# Side-chain replacements in a nanobody against an Anaerolineae nucleotidyl transferase domain

The surface covered by the nanobody comprised an exposed helix, neighbouring strands and several loops, where hydrophobic side chains lay among acidic ones. It belonged to a polymerase nucleotidyl transferase domain-containing protein from unclassified Anaerolineae. All structures and binding outcomes described here were computed, not measured.

Target sequence: MAQSVAQISRLHGLDKKARLSRAVRASLSNFQNRALAMYPDAISRIILYGSYARGDATPESDLDVMVVIRREKQPTKTYIGGPGDIRWKKLVNAAVDSMVDDGPFVSVMVVGEEMYQSELPVTEAARDEGMVLWTAQPT

Starting nanobody: QVQLQESGGGLVQAGGSLRLSCAASGSDISGYQVGWYRQAPGKQREFVAISVADQTAEAGSVKGRFTISRDNAKNTVYLQMNSLEPEDTAVYYCNVKVLITHYWGQGTQVTVSA

Predicted starting complex, target first:
Amino acid sequence: MAQSVAQISRLHGLDKKARLSRAVRASLSNFQNRALAMYPDAISRIILYGSYARGDATPESDLDVMVVIRREKQPTKTYIGGPGDIRWKKLVNAAVDSMVDDGPFVSVMVVGEEMYQSELPVTEAARDEGMVLWTAQPT
Amino acid sequence: QVQLQESGGGLVQAGGSLRLSCAASGSDISGYQVGWYRQAPGKQREFVAISVADQTAEAGSVKGRFTISRDNAKNTVYLQMNSLEPEDTAVYYCNVKVLITHYWGQGTQVTVSA
């Protein structure tokens, strides 16, 4: 049977990723796999942003990745993505472990859903220019 | 809100060593990502080393030769550079990422002669 429209859309998304270098694709795949293995339920989105998403990166550019964390009940959880957030620590460590020999530094920003929706320059850029690498199913 | 002042750069012979320092003021940088980047003449600024969470990472070209460290009591970040090569010649910048904001120092020149 011929490919469905949904299958064609998935192939086009893979085409966009294939325009990135092999090292960049490997680093992104390594990071995505590690992050989702650790936090399959907490992560709502993984987004490539910055120069690699805009298409103006150089070999010296950092690979900017944003991880969006689902809202959750926590007494003092306004610090999502800060030094006291164990998920931030684990995700940053996973980004370091995801680097390949000829690839860029994987720079991870962890934000909560409220921050992701805010009108700060970096979150607006991620929403407007970012390439969504993974998104969770609705729960 | 964070001010960064690098020091320790200079002229050194190939094979030599230098230690860069980055003193932070305005805010306590403990727990945040800190790092060193460099920019050689005619090139874009590139990653050298970072310290984040309980890990460090170095660019492949400097791994085994450069070591990032920090002294939180002094609010200071260091880069120990050993076995320097002419290709390490660049302006070295200290960086601190506080949540979504990057702070940069003014840079310190490192020149490695053959």

Residues were numbered sequentially along each chain, without an antibody numbering scheme. Each candidate was made from, and compared with, the best design so far, termed the parent sequence.

## V52H

With V52H, predicted binding suffered greatly. The binder's Val52, in CDR2, had packed against Trp88 and Val92 on the target helix, whereas histidine yielded no reliable pose. A polar ring probably suited this hydrophobic patch poorly.

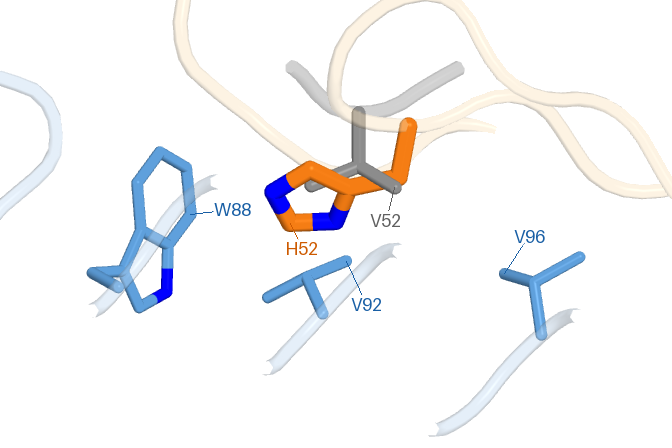
V52H beside target Trp88, Val92 and Val96, with the old side chain gray, the new one orange and target residues blue. In every panel, a dashed line is a polar contact in that particular model; the text follows the consensus of the predictions, so the two can differ.

## D54E

For the D54E variant, the predicted strength of binding persisted, and the parent sequence was retained. Asp54 in CDR2 had only grazed the target's Asn93. The longer glutamate reached target Lys89 and formed a salt bridge, which may have been too exposed to solvent to add much.

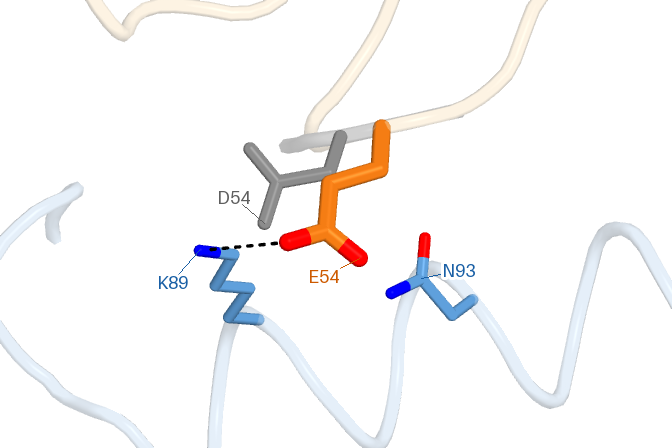
D54E with target Lys89 and Asn93.

## V52Q

V52Q was flagged for a large predicted loss of affinity. Valine's packing on target Trp88 and Val92 gave way to a complex that could not be modelled with confidence. As with histidine, the likely cause was a polar group facing a nonpolar surface.

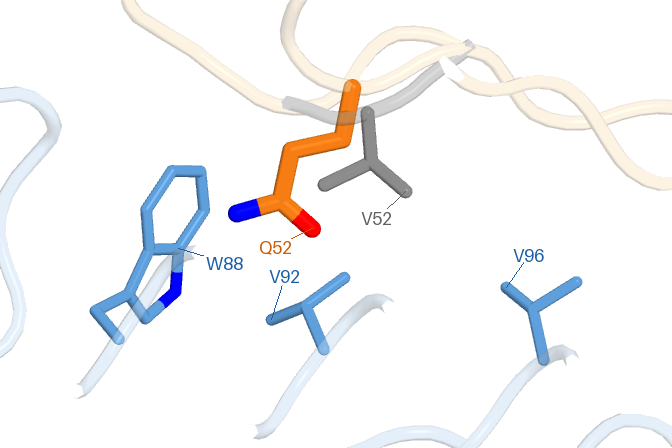
V52Q, overlaid on the parent pose, with target Trp88, Val92 and Val96.

## G31F and Y32L

Relative to the parent sequence, G31F with Y32L was predicted to favor complex formation, and this candidate became the new parent. In CDR1, Phe31 took over from Tyr32 in packing on the target's Pro83, which glycine had scarcely reached, while Leu32 made no lasting contact.

The pose also shifted. The binder's Gln33 gained hydrogen bonds to target Asp62 and Ser107 and packed on Phe105. Framework Tyr37 left Asp62, and Glu46 escaped the like charge of target Glu60. The gain could not be assigned to either replacement alone.

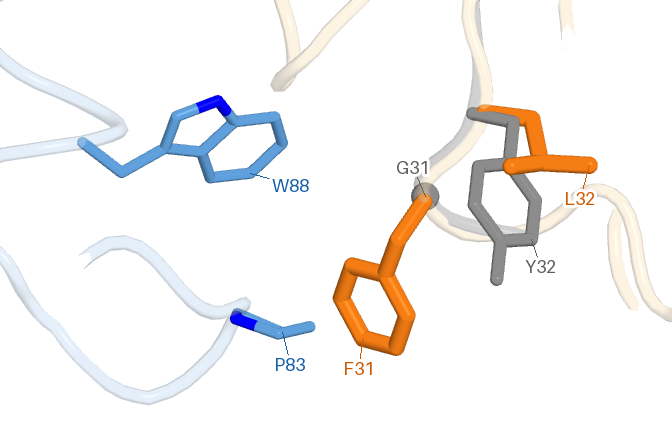
G31F and Y32L with target Pro83 and Trp88, the old binder overlaid on the new pose.

## Q33G and A53R

If tested, Q33G with A53R would be expected to fall far behind the parent sequence. No dependable pose emerged. Glycine removed the side chain that had bonded to target Asp62 and Ser107, while arginine put a bulky positive charge where Ala53 had rested on target Trp88 and Val92, near Lys89. Either could have been responsible.

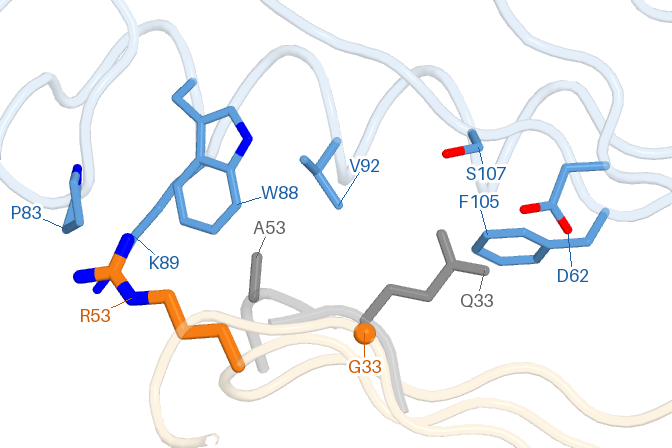
Q33G and A53R, overlaid on the parent pose, with target Asp62, Trp88, Lys89, Val92, Phe105 and Ser107.

## I50F

The I50F interface was predicted to bind far worse. Ile50 in CDR2 had packed on the target's Phe105, and phenylalanine left the binder without a credible placement. The rigid ring may have been too large for the available space.

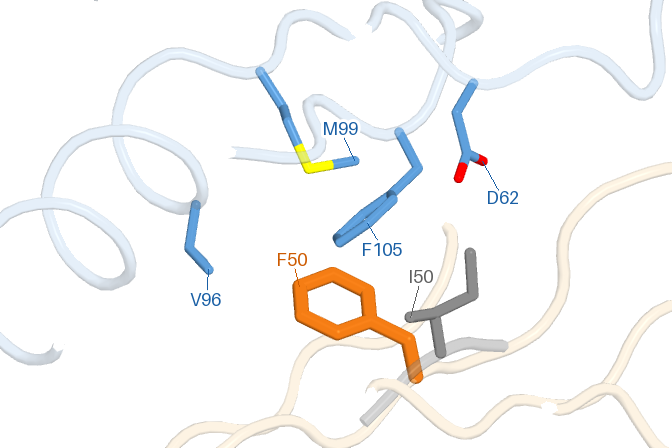
I50F with target Asp62, Val96, Met99 and Phe105.

## I50L and A57F

With I50L and A57F together, predicted binding suffered severely, and the pose was again uncertain. Both original CDR2 residues had touched target Phe105, and Ala57 had also met Met99. Altered branching at position 50 or added bulk at 57 could have spoiled a close fit.

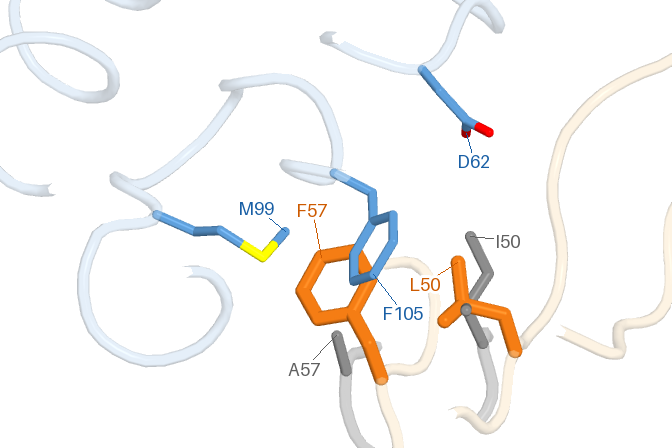
I50L and A57F with target Asp62, Met99 and Phe105.

## Q55R

For the Q55R variant, the predicted strength of binding grew, and the replacement was carried forward. Gln55 in CDR2 had hydrogen-bonded to target Asn93 and packed on Asn93 and Val96. Arginine kept the packing and extended to a salt bridge with Asp97, so its length and charge appeared to suit this end of the helix. The adjacent binder residue, Asp54, gained contact with target Lys89 and hydrogen bonds to Asn93, although Val52 lost touch with Trp88.

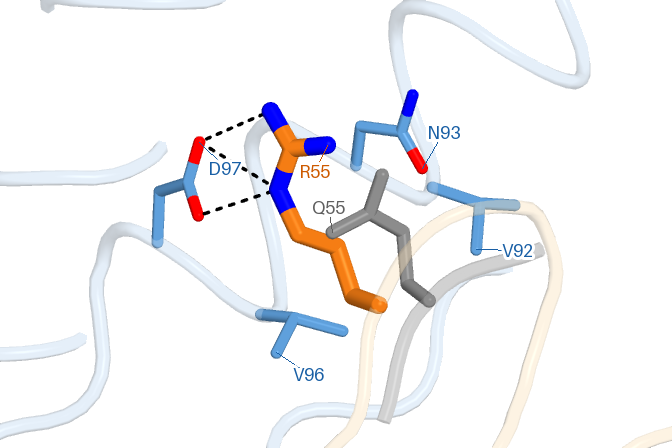
Q55R with target Val92, Asn93, Val96 and Asp97.

## V52I and D54E

V52I with D54E registered as little or no change in predicted affinity, and neither was adopted. Isoleucine added target Trp88 to valine's contacts with Val92 and Phe105. Glutamate reproduced aspartate's interactions with target Lys89 and Asn93. These conservative replacements seemed merely to be tolerated.

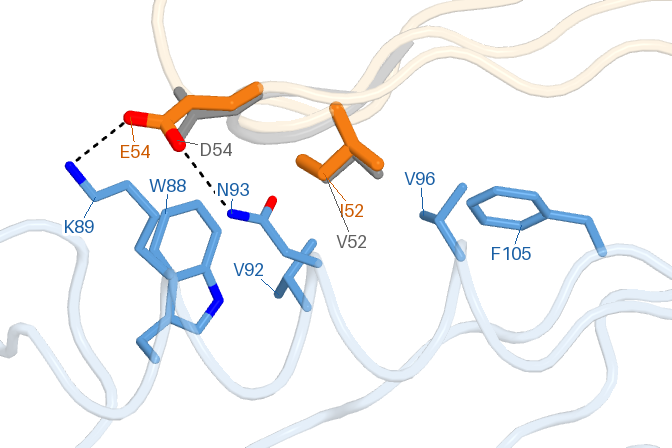
V52I and D54E with target Trp88, Lys89, Val92, Asn93 and Phe105.

## R55D and A57P

Relative to the parent sequence, R55D with A57P was predicted to disfavor complex formation strongly. No trustworthy pose was found. Aspartate would have faced target Asp97 with a like charge in place of a salt bridge, and proline might have distorted the backbone where Ala57 had met target Met99 and Phe105.

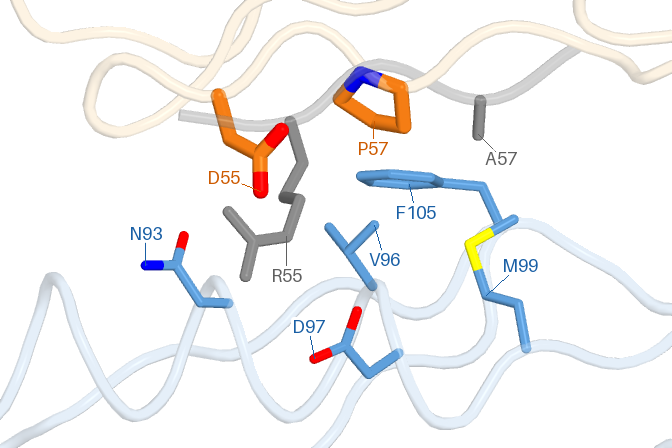
R55D and A57P with target Asn93, Val96, Asp97, Met99 and Phe105.

## R55K and H102F

In a test, R55K with H102F would be expected to trail the parent sequence by a wide margin. Lysine preserved arginine's contacts, including the salt bridge to target Asp97. In CDR3, phenylalanine could not make the hydrogen bond that His102 had formed with target Asp62, and framework Tyr37, Gln44 and Arg45 lost contacts with the target's Pro59–Glu60 loop. This pointed toward H102F, although lysine was not tried separately.

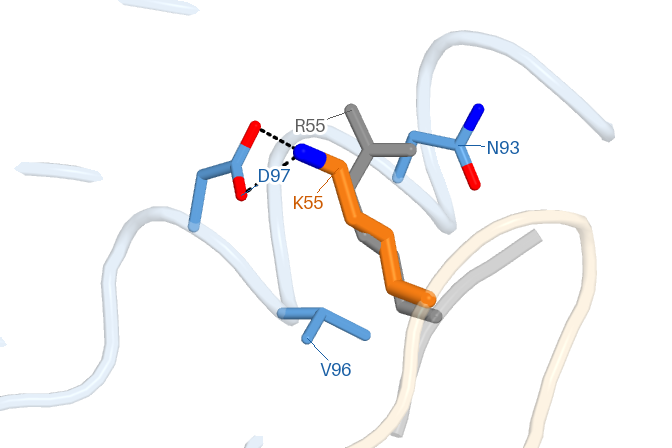
R55K with target Asn93, Val96 and Asp97.

## D54Q and R55N

For D54Q with R55N, the modelled interface bound much worse. Gln54 no longer held target Lys89 or Asn93, and Asn55 still touched Asn93 and Val96 but not Asp97. The neutral amides thus gave up the salt bridges to the helix, and renewed packing of the binder's Val52 on Trp88 apparently did not compensate.

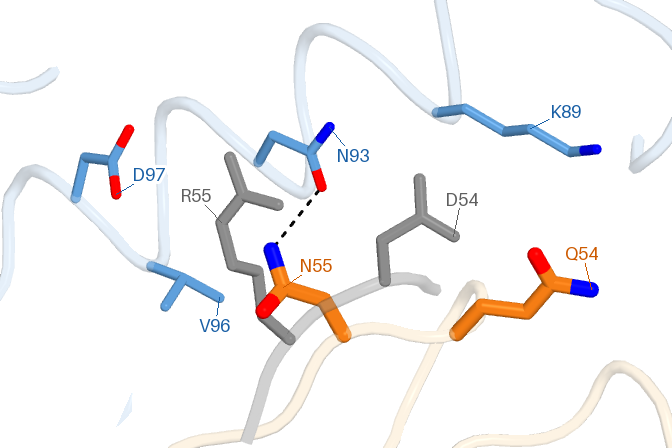
D54Q and R55N with target Lys89, Asn93, Val96 and Asp97.

## R55Q and I100L

With R55Q and I100L, predicted binding suffered heavily. In CDR3, Leu100 packed on target Tyr49 and Val122 as isoleucine had. Gln55 hydrogen-bonded to target Asn93 but lost Asp97, and the binder's Asp54 lost its packing on Lys89 and its bonds to Asn93. This largely reversed the changes seen with Q55R, although a cost from leucine could not be excluded.

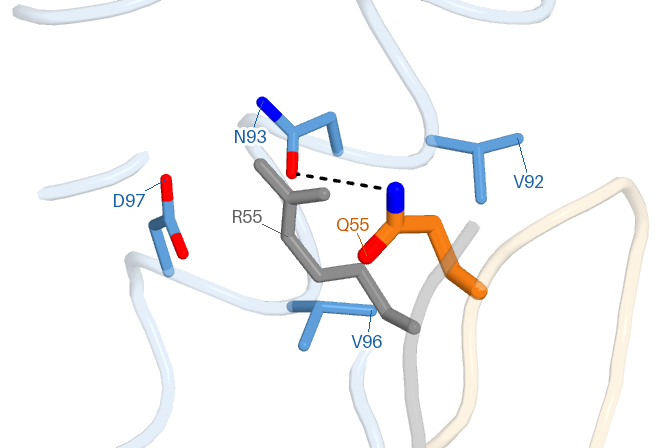
R55Q with target Val92, Asn93, Val96 and Asp97.

## A57Y

For the A57Y variant, the predicted strength of binding shrank. Tyrosine kept alanine's contact with target Met99 but lost Phe105. In the framework, Phe47 came away from Met99, and Tyr37 and Arg45 from target Glu60, suggesting that the large ring had wedged the surfaces apart.

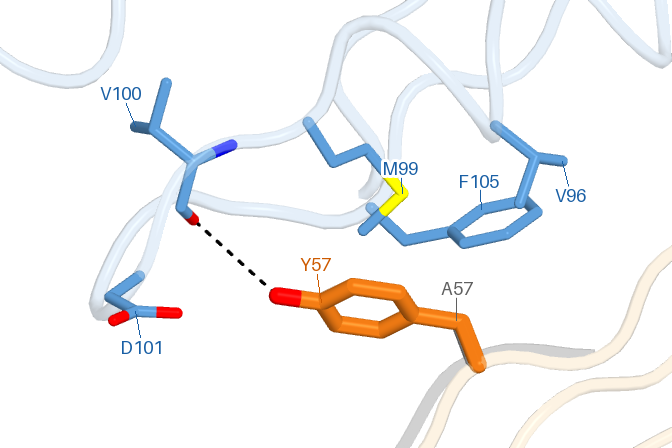
A57Y with target Val96, Met99, Val100, Asp101 and Phe105.

## V52I and A53L

V52I with A53L was flagged for a predicted affinity gain, and both were kept. Ile52 retained target Val92 and exchanged Phe105 for Trp88, while Leu53 added Lys89 to alanine's contacts with Trp88 and Val92. Framework Trp104 also reached target Glu60. Fuller hydrophobic coverage of the helix seemed to outweigh the loss of the salt bridge between the binder's Asp54 and Lys89. Since V52I had brought no gain alongside D54E, leucine was the likelier contributor, but it was never tried alone.

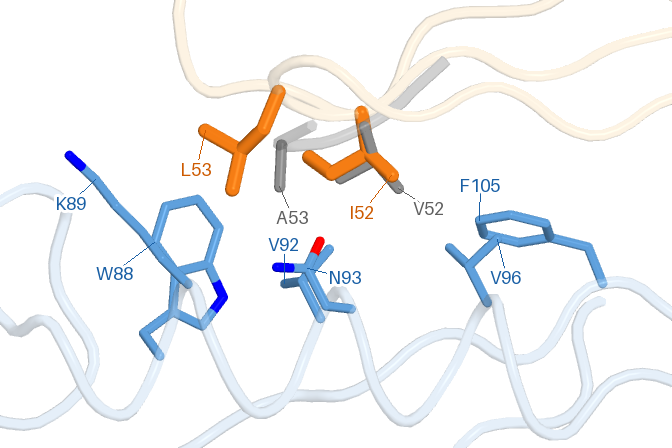
V52I and A53L with target Trp88, Lys89, Val92, Asn93, Val96 and Phe105.

## The resulting design

The best design overall carried G31F, Y32L, V52I, A53L and Q55R. It was predicted to bind far better than the starting nanobody, with a confidently modelled interface.

Final sequence: QVQLQESGGGLVQAGGSLRLSCAASGSDISFLQVGWYRQAPGKQREFVAISILDRTAEAGSVKGRFTISRDNAKNTVYLQMNSLEPEDTAVYYCNVKVLITHYWGQGTQVTVSA

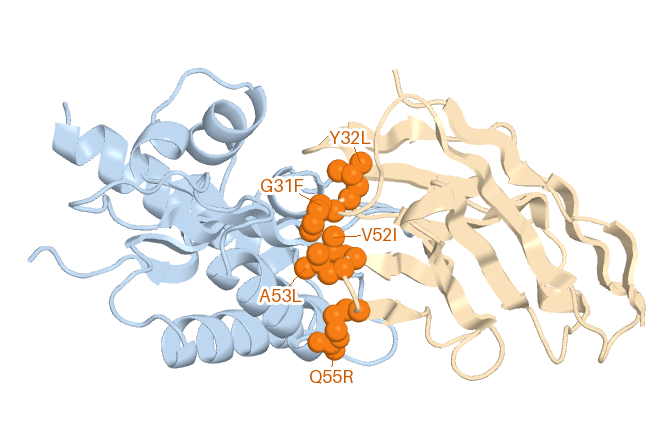
The whole final complex, with the target pale blue, the binder pale orange and side chains that differ from the start shown as orange spheres.

## What the target asked of a binder

Along the target helix, the predictions favored aliphatic side chains at binder positions 52 and 53, covering Trp88 and Val92, and arginine at 55, reaching Asp97. Position 54 accepted either acidic residue. Around target Met99 and Phe105, they favored isoleucine at 50 and a small alanine at 57.

Elsewhere, the preferred design placed Phe31 on target Pro83 and Trp88, and CDR3 Leu99 and Ile100 on the hydrophobic patch of Met109, Tyr49 and Val122. The target's Asp62, Asp64 and Ser107 were met by polar partners, Gln33 and Lys97, while the framework held the Pro59–Glu60 loop.

The predictions argued against polar residues at binder position 52 and aromatic rings at 50 or 57. With less certainty, because these replacements came in pairs, they also disfavored giving up arginine at 55, introducing it at 53, or removing the hydrogen-bonding side chains at 33 and 102.